Changing a nanobody against a bacterial Fe(2+)-trafficking protein

A phenylalanine on a loop is the landmark of this site on the bacterial Fe(2+)-trafficking protein, where helices mix charged and nonpolar side chains and another loop carries arginines. All structures and shifts in binding here are computed, not measured.

Target sequence: MEKTPQSVPQLCPRCSTRPAGLSRPPFRGALGEEIQRRVCPPCWDEWKRAEVMVINELKLNFMEPTSQEILTAHMREFLGFDQPAAPGVR

Starting nanobody: QVQLQESGGGLVQAGGSLRLSCAASGSTVSIDYTGWYRQAPGKQRELLASIDGDGTTNYADSVKDRFTISRDNAKNTVYLQINSLKPEDTAVYYCNSRPDSSYNLAASYWGQGTQVTVSS

Numbering runs sequentially along each chain, with no antibody scheme. The landmark is the target's F62, and the nanobody's variable loops are CDR1, CDR2 and CDR3. Each mutant is made from, and compared with, the best nanobody so far, called the parent sequence.

What does N104D+L105F do to affinity? In CDR3, N104 grazes target Q68, while L105 rests against target F62 and L71 and hydrogen-bonds to Q68 through its backbone. Predicted affinity rises, and this becomes the parent sequence. F105 keeps the leucine's contacts and adds target E51 and I55, while D104 still only grazes Q68. The larger ring probably fills the space better, though the changes are not tested separately.

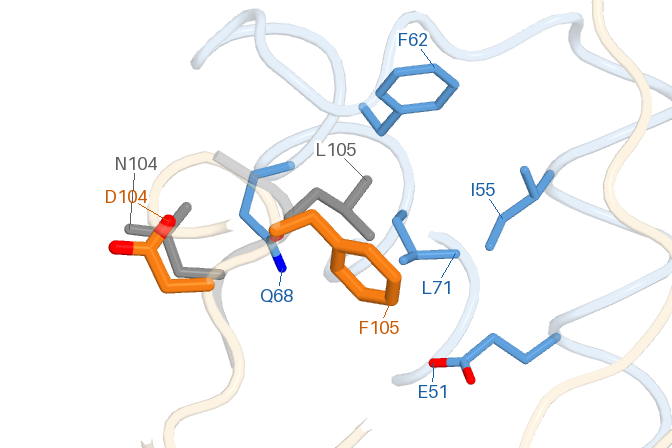
L105F+N104D near target E51, I55, F62, Q68 and L71, with old side chains gray, new ones orange and target residues blue. Here and below, any dashes link polar atoms that lie close in one sampled model; some don't hold up in repeat predictions, and the text doesn't count them.

Does Y59V+S108F improve recognition of the target? Y59 in CDR2 brushes target V52, and S108 in CDR3 has no lasting contact. No, predicted recognition is far worse. The mutant cannot be placed reliably on the target, so contacts offer no explanation.

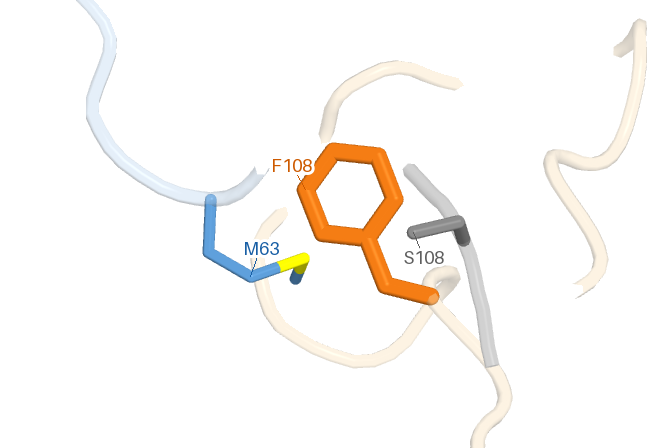
S108F laid onto the parent's pose, near target M63.

Does Y59L+S108K, replacing the same two peripheral residues, improve binding, or is it a liability? It is predicted to be a severe liability, again with no dependable arrangement. Both mutants lose Y59, which may support the nanobody's own structure, but position 108 could equally need a small residue.

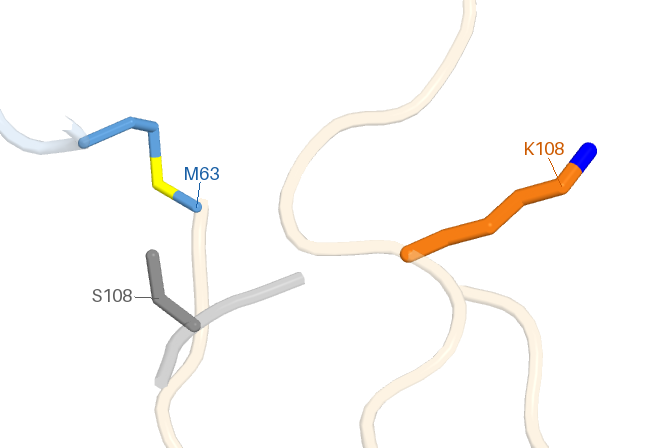
S108K laid onto the parent's pose, near target M63.

What happens to affinity with D100L+S101L+D104Y? These CDR3 residues touch the target lightly: D100 at R28, S101 at F27 and R28, and D104 at Q68. Predicted affinity falls steeply, and no clear pose emerges. Three larger, greasier side chains at once may reshape this polar loop, but none can be singled out.

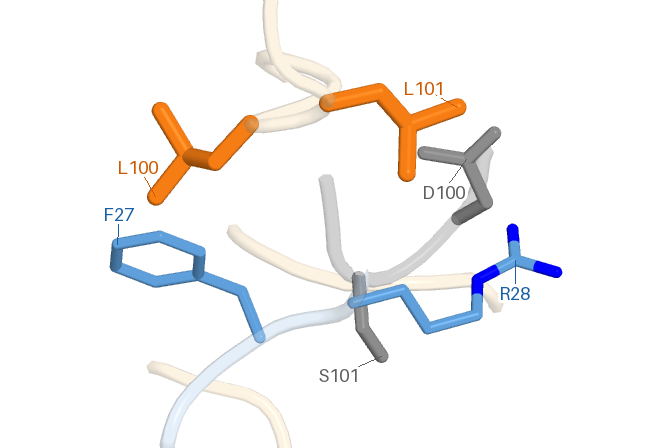
D100L+S101L laid onto the parent's pose, beside target F27 and R28.

Is the target better recognized with D100K+F105L? D100 skims target R28, and F105 lies against target E51, I55, F62 and L71. No, computed recognition worsens greatly, leaving no trustworthy pose. The starting nanobody manages with L105, so suspicion falls on the lysine, which could repel R28, or on the combination.

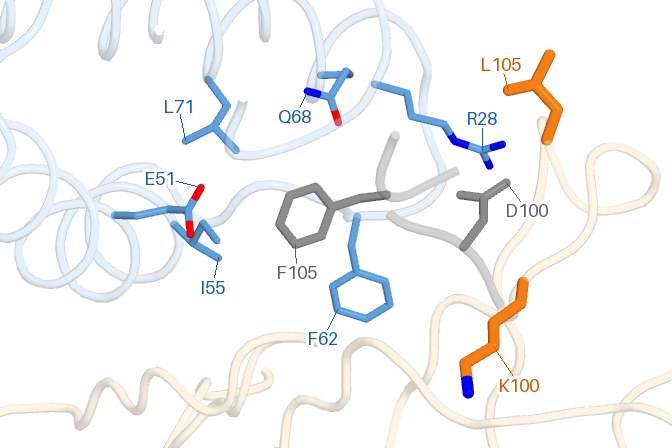
F105L+D100K laid onto the parent's pose, with target R28, E51, I55, F62 and L71.

Is T28P+N58V a help or a liability? T28 in CDR1 makes no regular contact, and N58 in CDR2 leans on target K48 and R49. It helps predicted binding, and both changes join the parent sequence. V58 also reaches target V52, P28 stays out of contact, and nanobody D54 gains a salt bridge to target R24. Valine may suit this nonpolar spot on the helix, but proline stiffening CDR1 could matter as much.

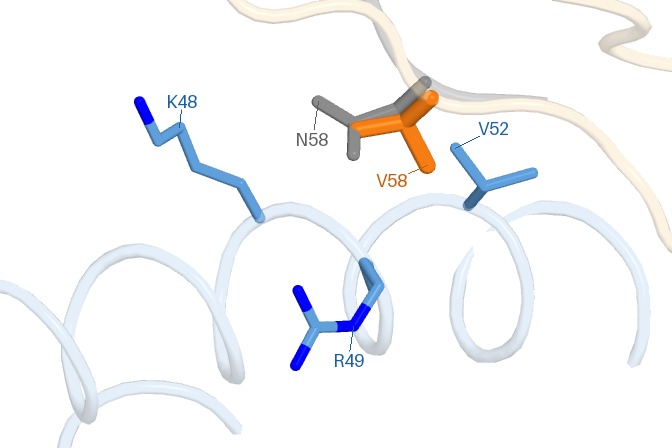
N58V beside target K48, R49 and V52.

What does S101P+Y103F do to affinity? S101 brushes target R28. Y103, also in CDR3, nestles among target F27, E51, L71 and M75, hydrogen-bonding to W47 and E51 and, through its backbone, to Q68. The pair reduces predicted affinity. The nanobody shifts: P101 meets target F27, F103 merely grazes R28, and nanobody F105 loses target E51, I55 and its bond to Q68. The missing tyrosine hydroxyl may unseat the ring, though proline also restricts the backbone.

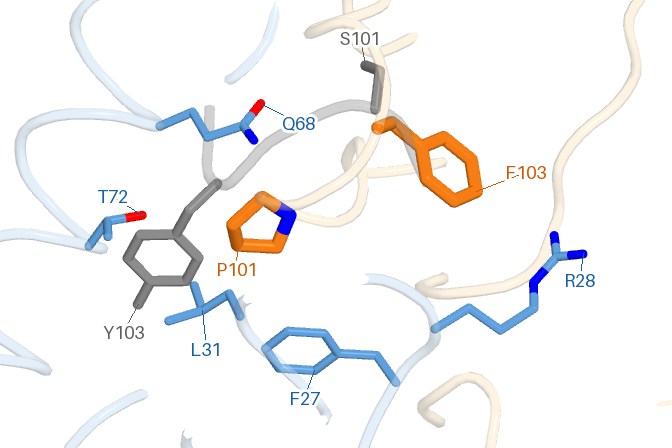
Y103F+S101P with the parent laid onto the new pose, near target F27, R28 and Q68.

Does S101F+Y103K, replacing that same lightly touching serine and enclosed tyrosine, improve recognition? No, modelled recognition worsens. In an altered pose, K103 finds no stable partner and F101 takes over target F27, L71 and M75. Nanobody Y33 and R98 bond to target E51, but F105 loses E51 and I55, and the bridge to target R24 breaks. The patch seems to attract an aromatic ring, yet supplying it from position 101 apparently costs contacts elsewhere.

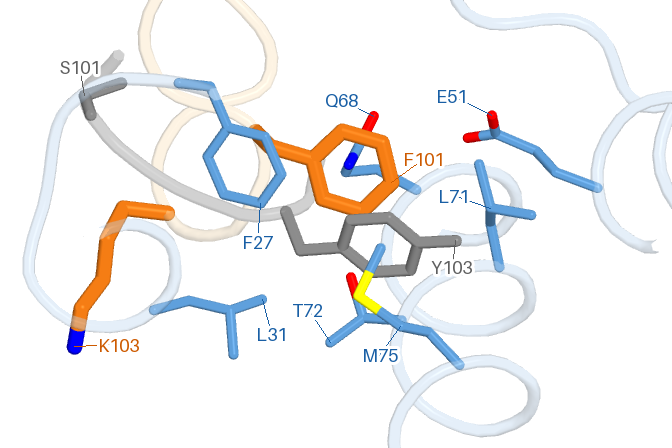
Y103K+S101F with the parent laid onto the new pose, near target F27, E51, L71 and M75.

Does P99D+S101D aid binding or hinder it? In CDR3, P99 has no settled contact and S101 only skims target R28. It aids predicted binding and becomes the parent sequence. D101 lies against R28, forming a salt bridge and a hydrogen bond between backbones, and D99 grazes the same arginine. Nanobody A106 gains target F62, while T56 loses its hydrogen bond to target K48. Opposite charges, better backbone pairing or both may explain the gain.

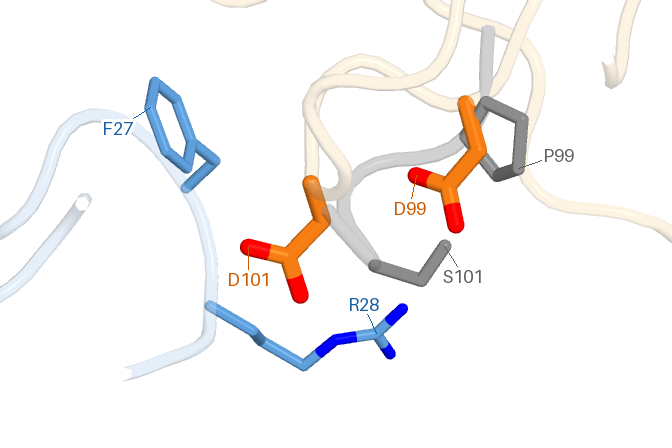
S101D+P99D beside target F27 and R28.

How does affinity respond to D101S+F105L? D101 holds target R28, and F105 spans target E51, I55, F62 and L71. Predicted affinity drops. S101 only brushes F27 and R28, and L105 falls short of E51 and I55. Two parts of CDR3 loosen together, which probably outweighs the restored bond from nanobody T56 to target K48.

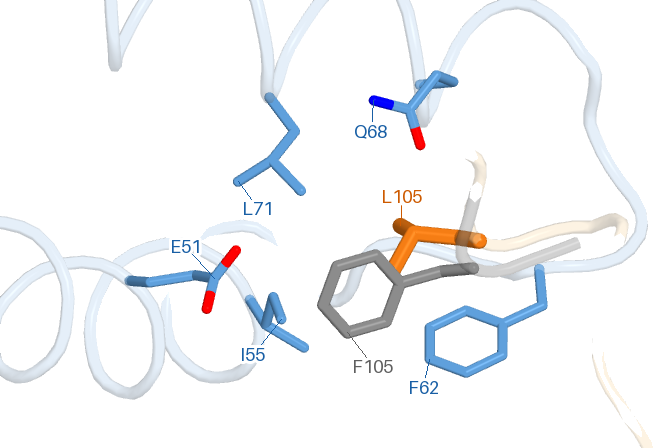
F105L among target E51, I55, F62, Q68 and L71.

Does Y103M+F105M confer better recognition? Between them, the two rings cover target F27, E51, I55, F62, L71 and M75. No, predicted recognition is much worse. The pose moves, M103 and M105 just graze target A30 and T72 respectively, and nanobody D101 loses its backbone bond to target R28. Methionine is nonpolar but flexible, which suggests that this surface needs the flat, rigid shape of at least one ring.

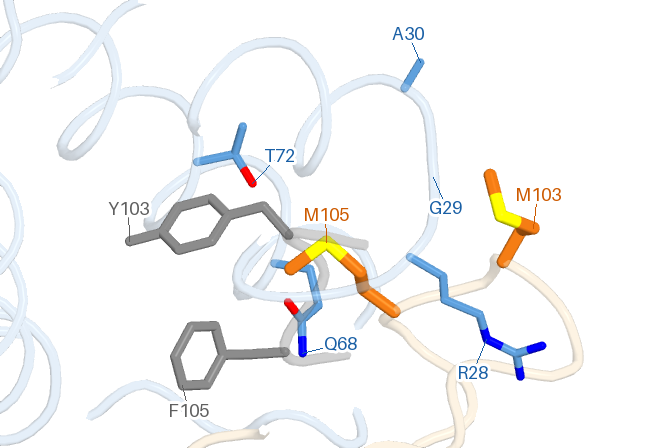
Y103M+F105M with the parent laid onto the new pose, near target R28, A30, Q68 and T72.

Is S50G+V58I+Y103G an asset or a liability? S50 in CDR2 has no consistent contact, V58 sits on target K48, R49 and V52, and Y103 fills the space by target F27, E51, L71 and M75. It is a major liability for computed binding. The nanobody repositions, with G50 out of contact, I58 keeping K48 and V52, and G103 scarcely reaching target A30. Losing the tyrosine is the likeliest cause, although the other changes may contribute.

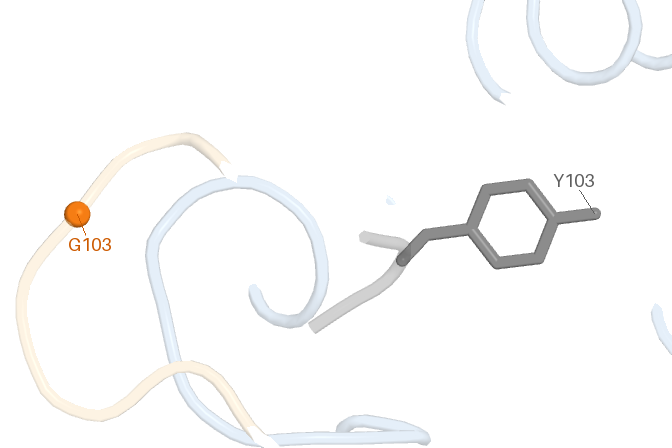
Y103G with the parent laid onto the new pose and no target residue near enough to draw.

What does I31D+D101S+S102V do to affinity? I31 in CDR1 has no firm contact, D101 pairs with target R28 by charge and backbone, and S102 brushes target F27. It raises predicted affinity, and all three changes enter the parent sequence. S101 keeps the backbone bond and replaces the salt bridge with a hydrogen bond, so an acid here appears dispensable. V102 grazes F27 and R28, and D31 finds no partner. These contacts do not readily explain the gain.

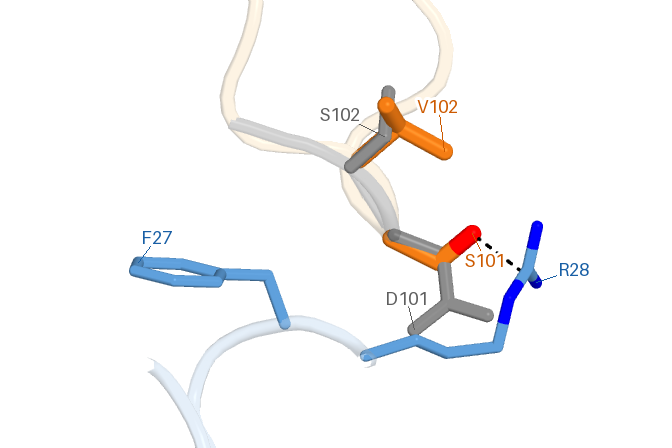
D101S+S102V beside target F27 and R28.

Does D52W+T56Y improve recognition? Both CDR2 residues hold target K48, D52 by a salt bridge and T56 by a hydrogen bond. No, predicted recognition worsens. W52 spreads over target P26, F27, W44, K48 and E51, while Y56 meets target D45, K48 and R49, hydrogen-bonding to the last. But the pose shifts, bringing nanobody D54 near the like-charged D45 and breaking hydrogen bonds from S101 to target R28 and from Y103 to target E51. The added bulk seems to displace better interactions.

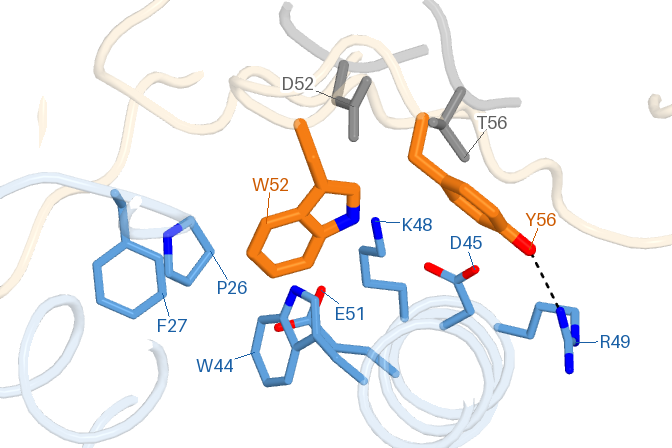
D52W+T56Y among target P26, F27, W44, D45, K48, R49 and E51.

Does T56Y+S101W strengthen binding or weaken it? T56 hydrogen-bonds to target K48, and S101 to target R28. Neither; predicted binding is about the same, and the parent sequence stays. Y56 rests on target D45 and K48 and bonds to R49. W101 covers target P25, F27 and R28, keeping the backbone bond. Nanobody L47 and Y103 lose touch with target I55 and L71 respectively, so gains and losses may cancel.

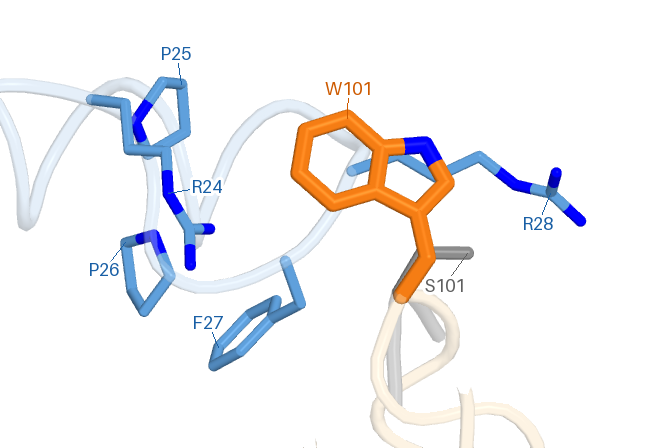
S101W beside target R24, P25, P26, F27 and R28.

What is the effect of V58N+D100S on affinity? V58 contacts target K48, R49 and V52, and D100 skims target P26 and F27. It leaves predicted affinity roughly alone and is not kept. N58 gives up V52, S100 sits much as the aspartate does, and target K48 switches its salt bridge from nanobody D52 to D54. Neither V58 nor D100 looks essential.

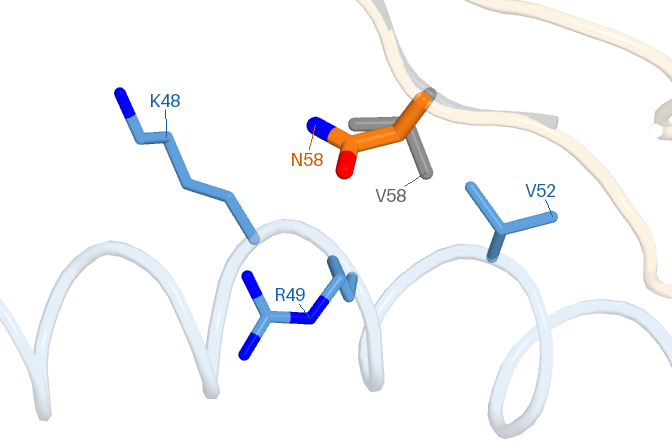
V58N beside target K48, R49 and V52.

Does Y33W+D99N+D104N confer improved recognition? Y33 in CDR1 lightly touches target E51, as D99 does target R28 and D104 target Q68. No, computed recognition worsens sharply. W33 still grazes E51, N99 loses contact, and N104 bonds to Q68 and the backbone of R28 in a shifted pose, where nanobody S101 loses both bonds to R28. Removing two acids may rearrange CDR3, though the larger ring at 33 could also be responsible.

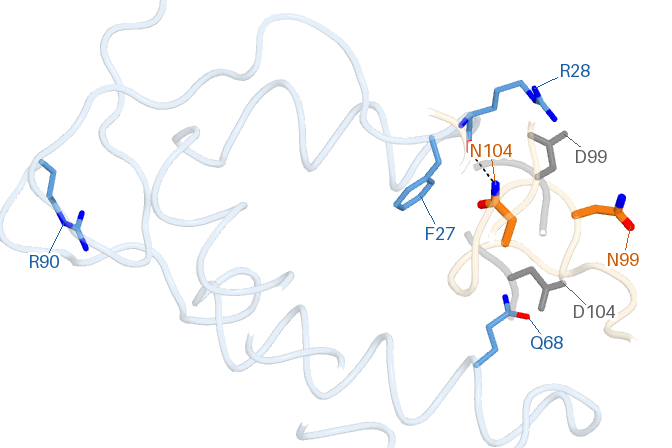
D104N+D99N with target F27, R28, Q68 and R90.

Which design comes out best? It is the one carrying T28P+I31D+N58V+P99D+S102V+N104D+L105F, which has a confidently modelled interface and is predicted to bind far better than the start.

Final nanobody: QVQLQESGGGLVQAGGSLRLSCAASGSPVSDDYTGWYRQAPGKQRELLASIDGDGTTVYADSVKDRFTISRDNAKNTVYLQINSLKPEDTAVYYCNSRDDSVYDFAASYWGQGTQVTVSS

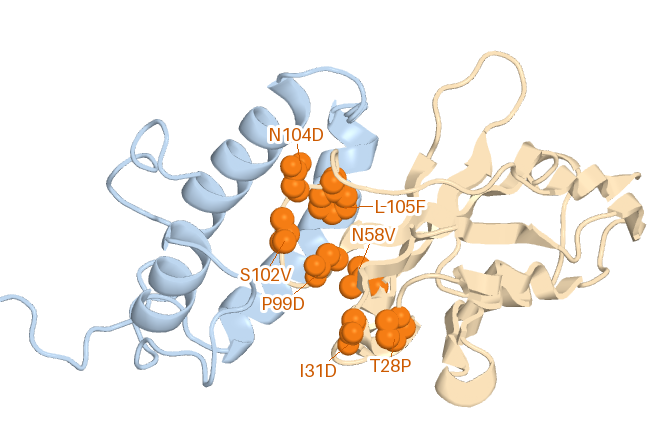
The final complex, with the target pale blue, the nanobody pale orange and side chains that differ from the start as orange spheres.

What does this target want from a binder? The predictions favor two aromatic anchors in CDR3: a tyrosine at 103, lying among target F27, L71 and M75 and hydrogen-bonding to E51, and a phenylalanine at 105, reaching across target E51, I55, F62 and L71. Both bond through their backbones to target Q68. At 101, backbone pairing with target R28 seems to matter more than the side chain, since serine, aspartate and tryptophan can all support it.

Around this core, the favored design keeps small acidic or polar residues at 52, 54 and 56, facing target K48 and R24, and accepts valine or asparagine at 58. Framework Q44 rests on target K59, and L47 on target V52 and I55. The predictions disfavor mutants that replace Y103 or F105, crowd 52 and 56 with rings together, or alter 59 and 108 together. Those that make CDR3 markedly less acidic also fare badly, although charge is never changed in isolation.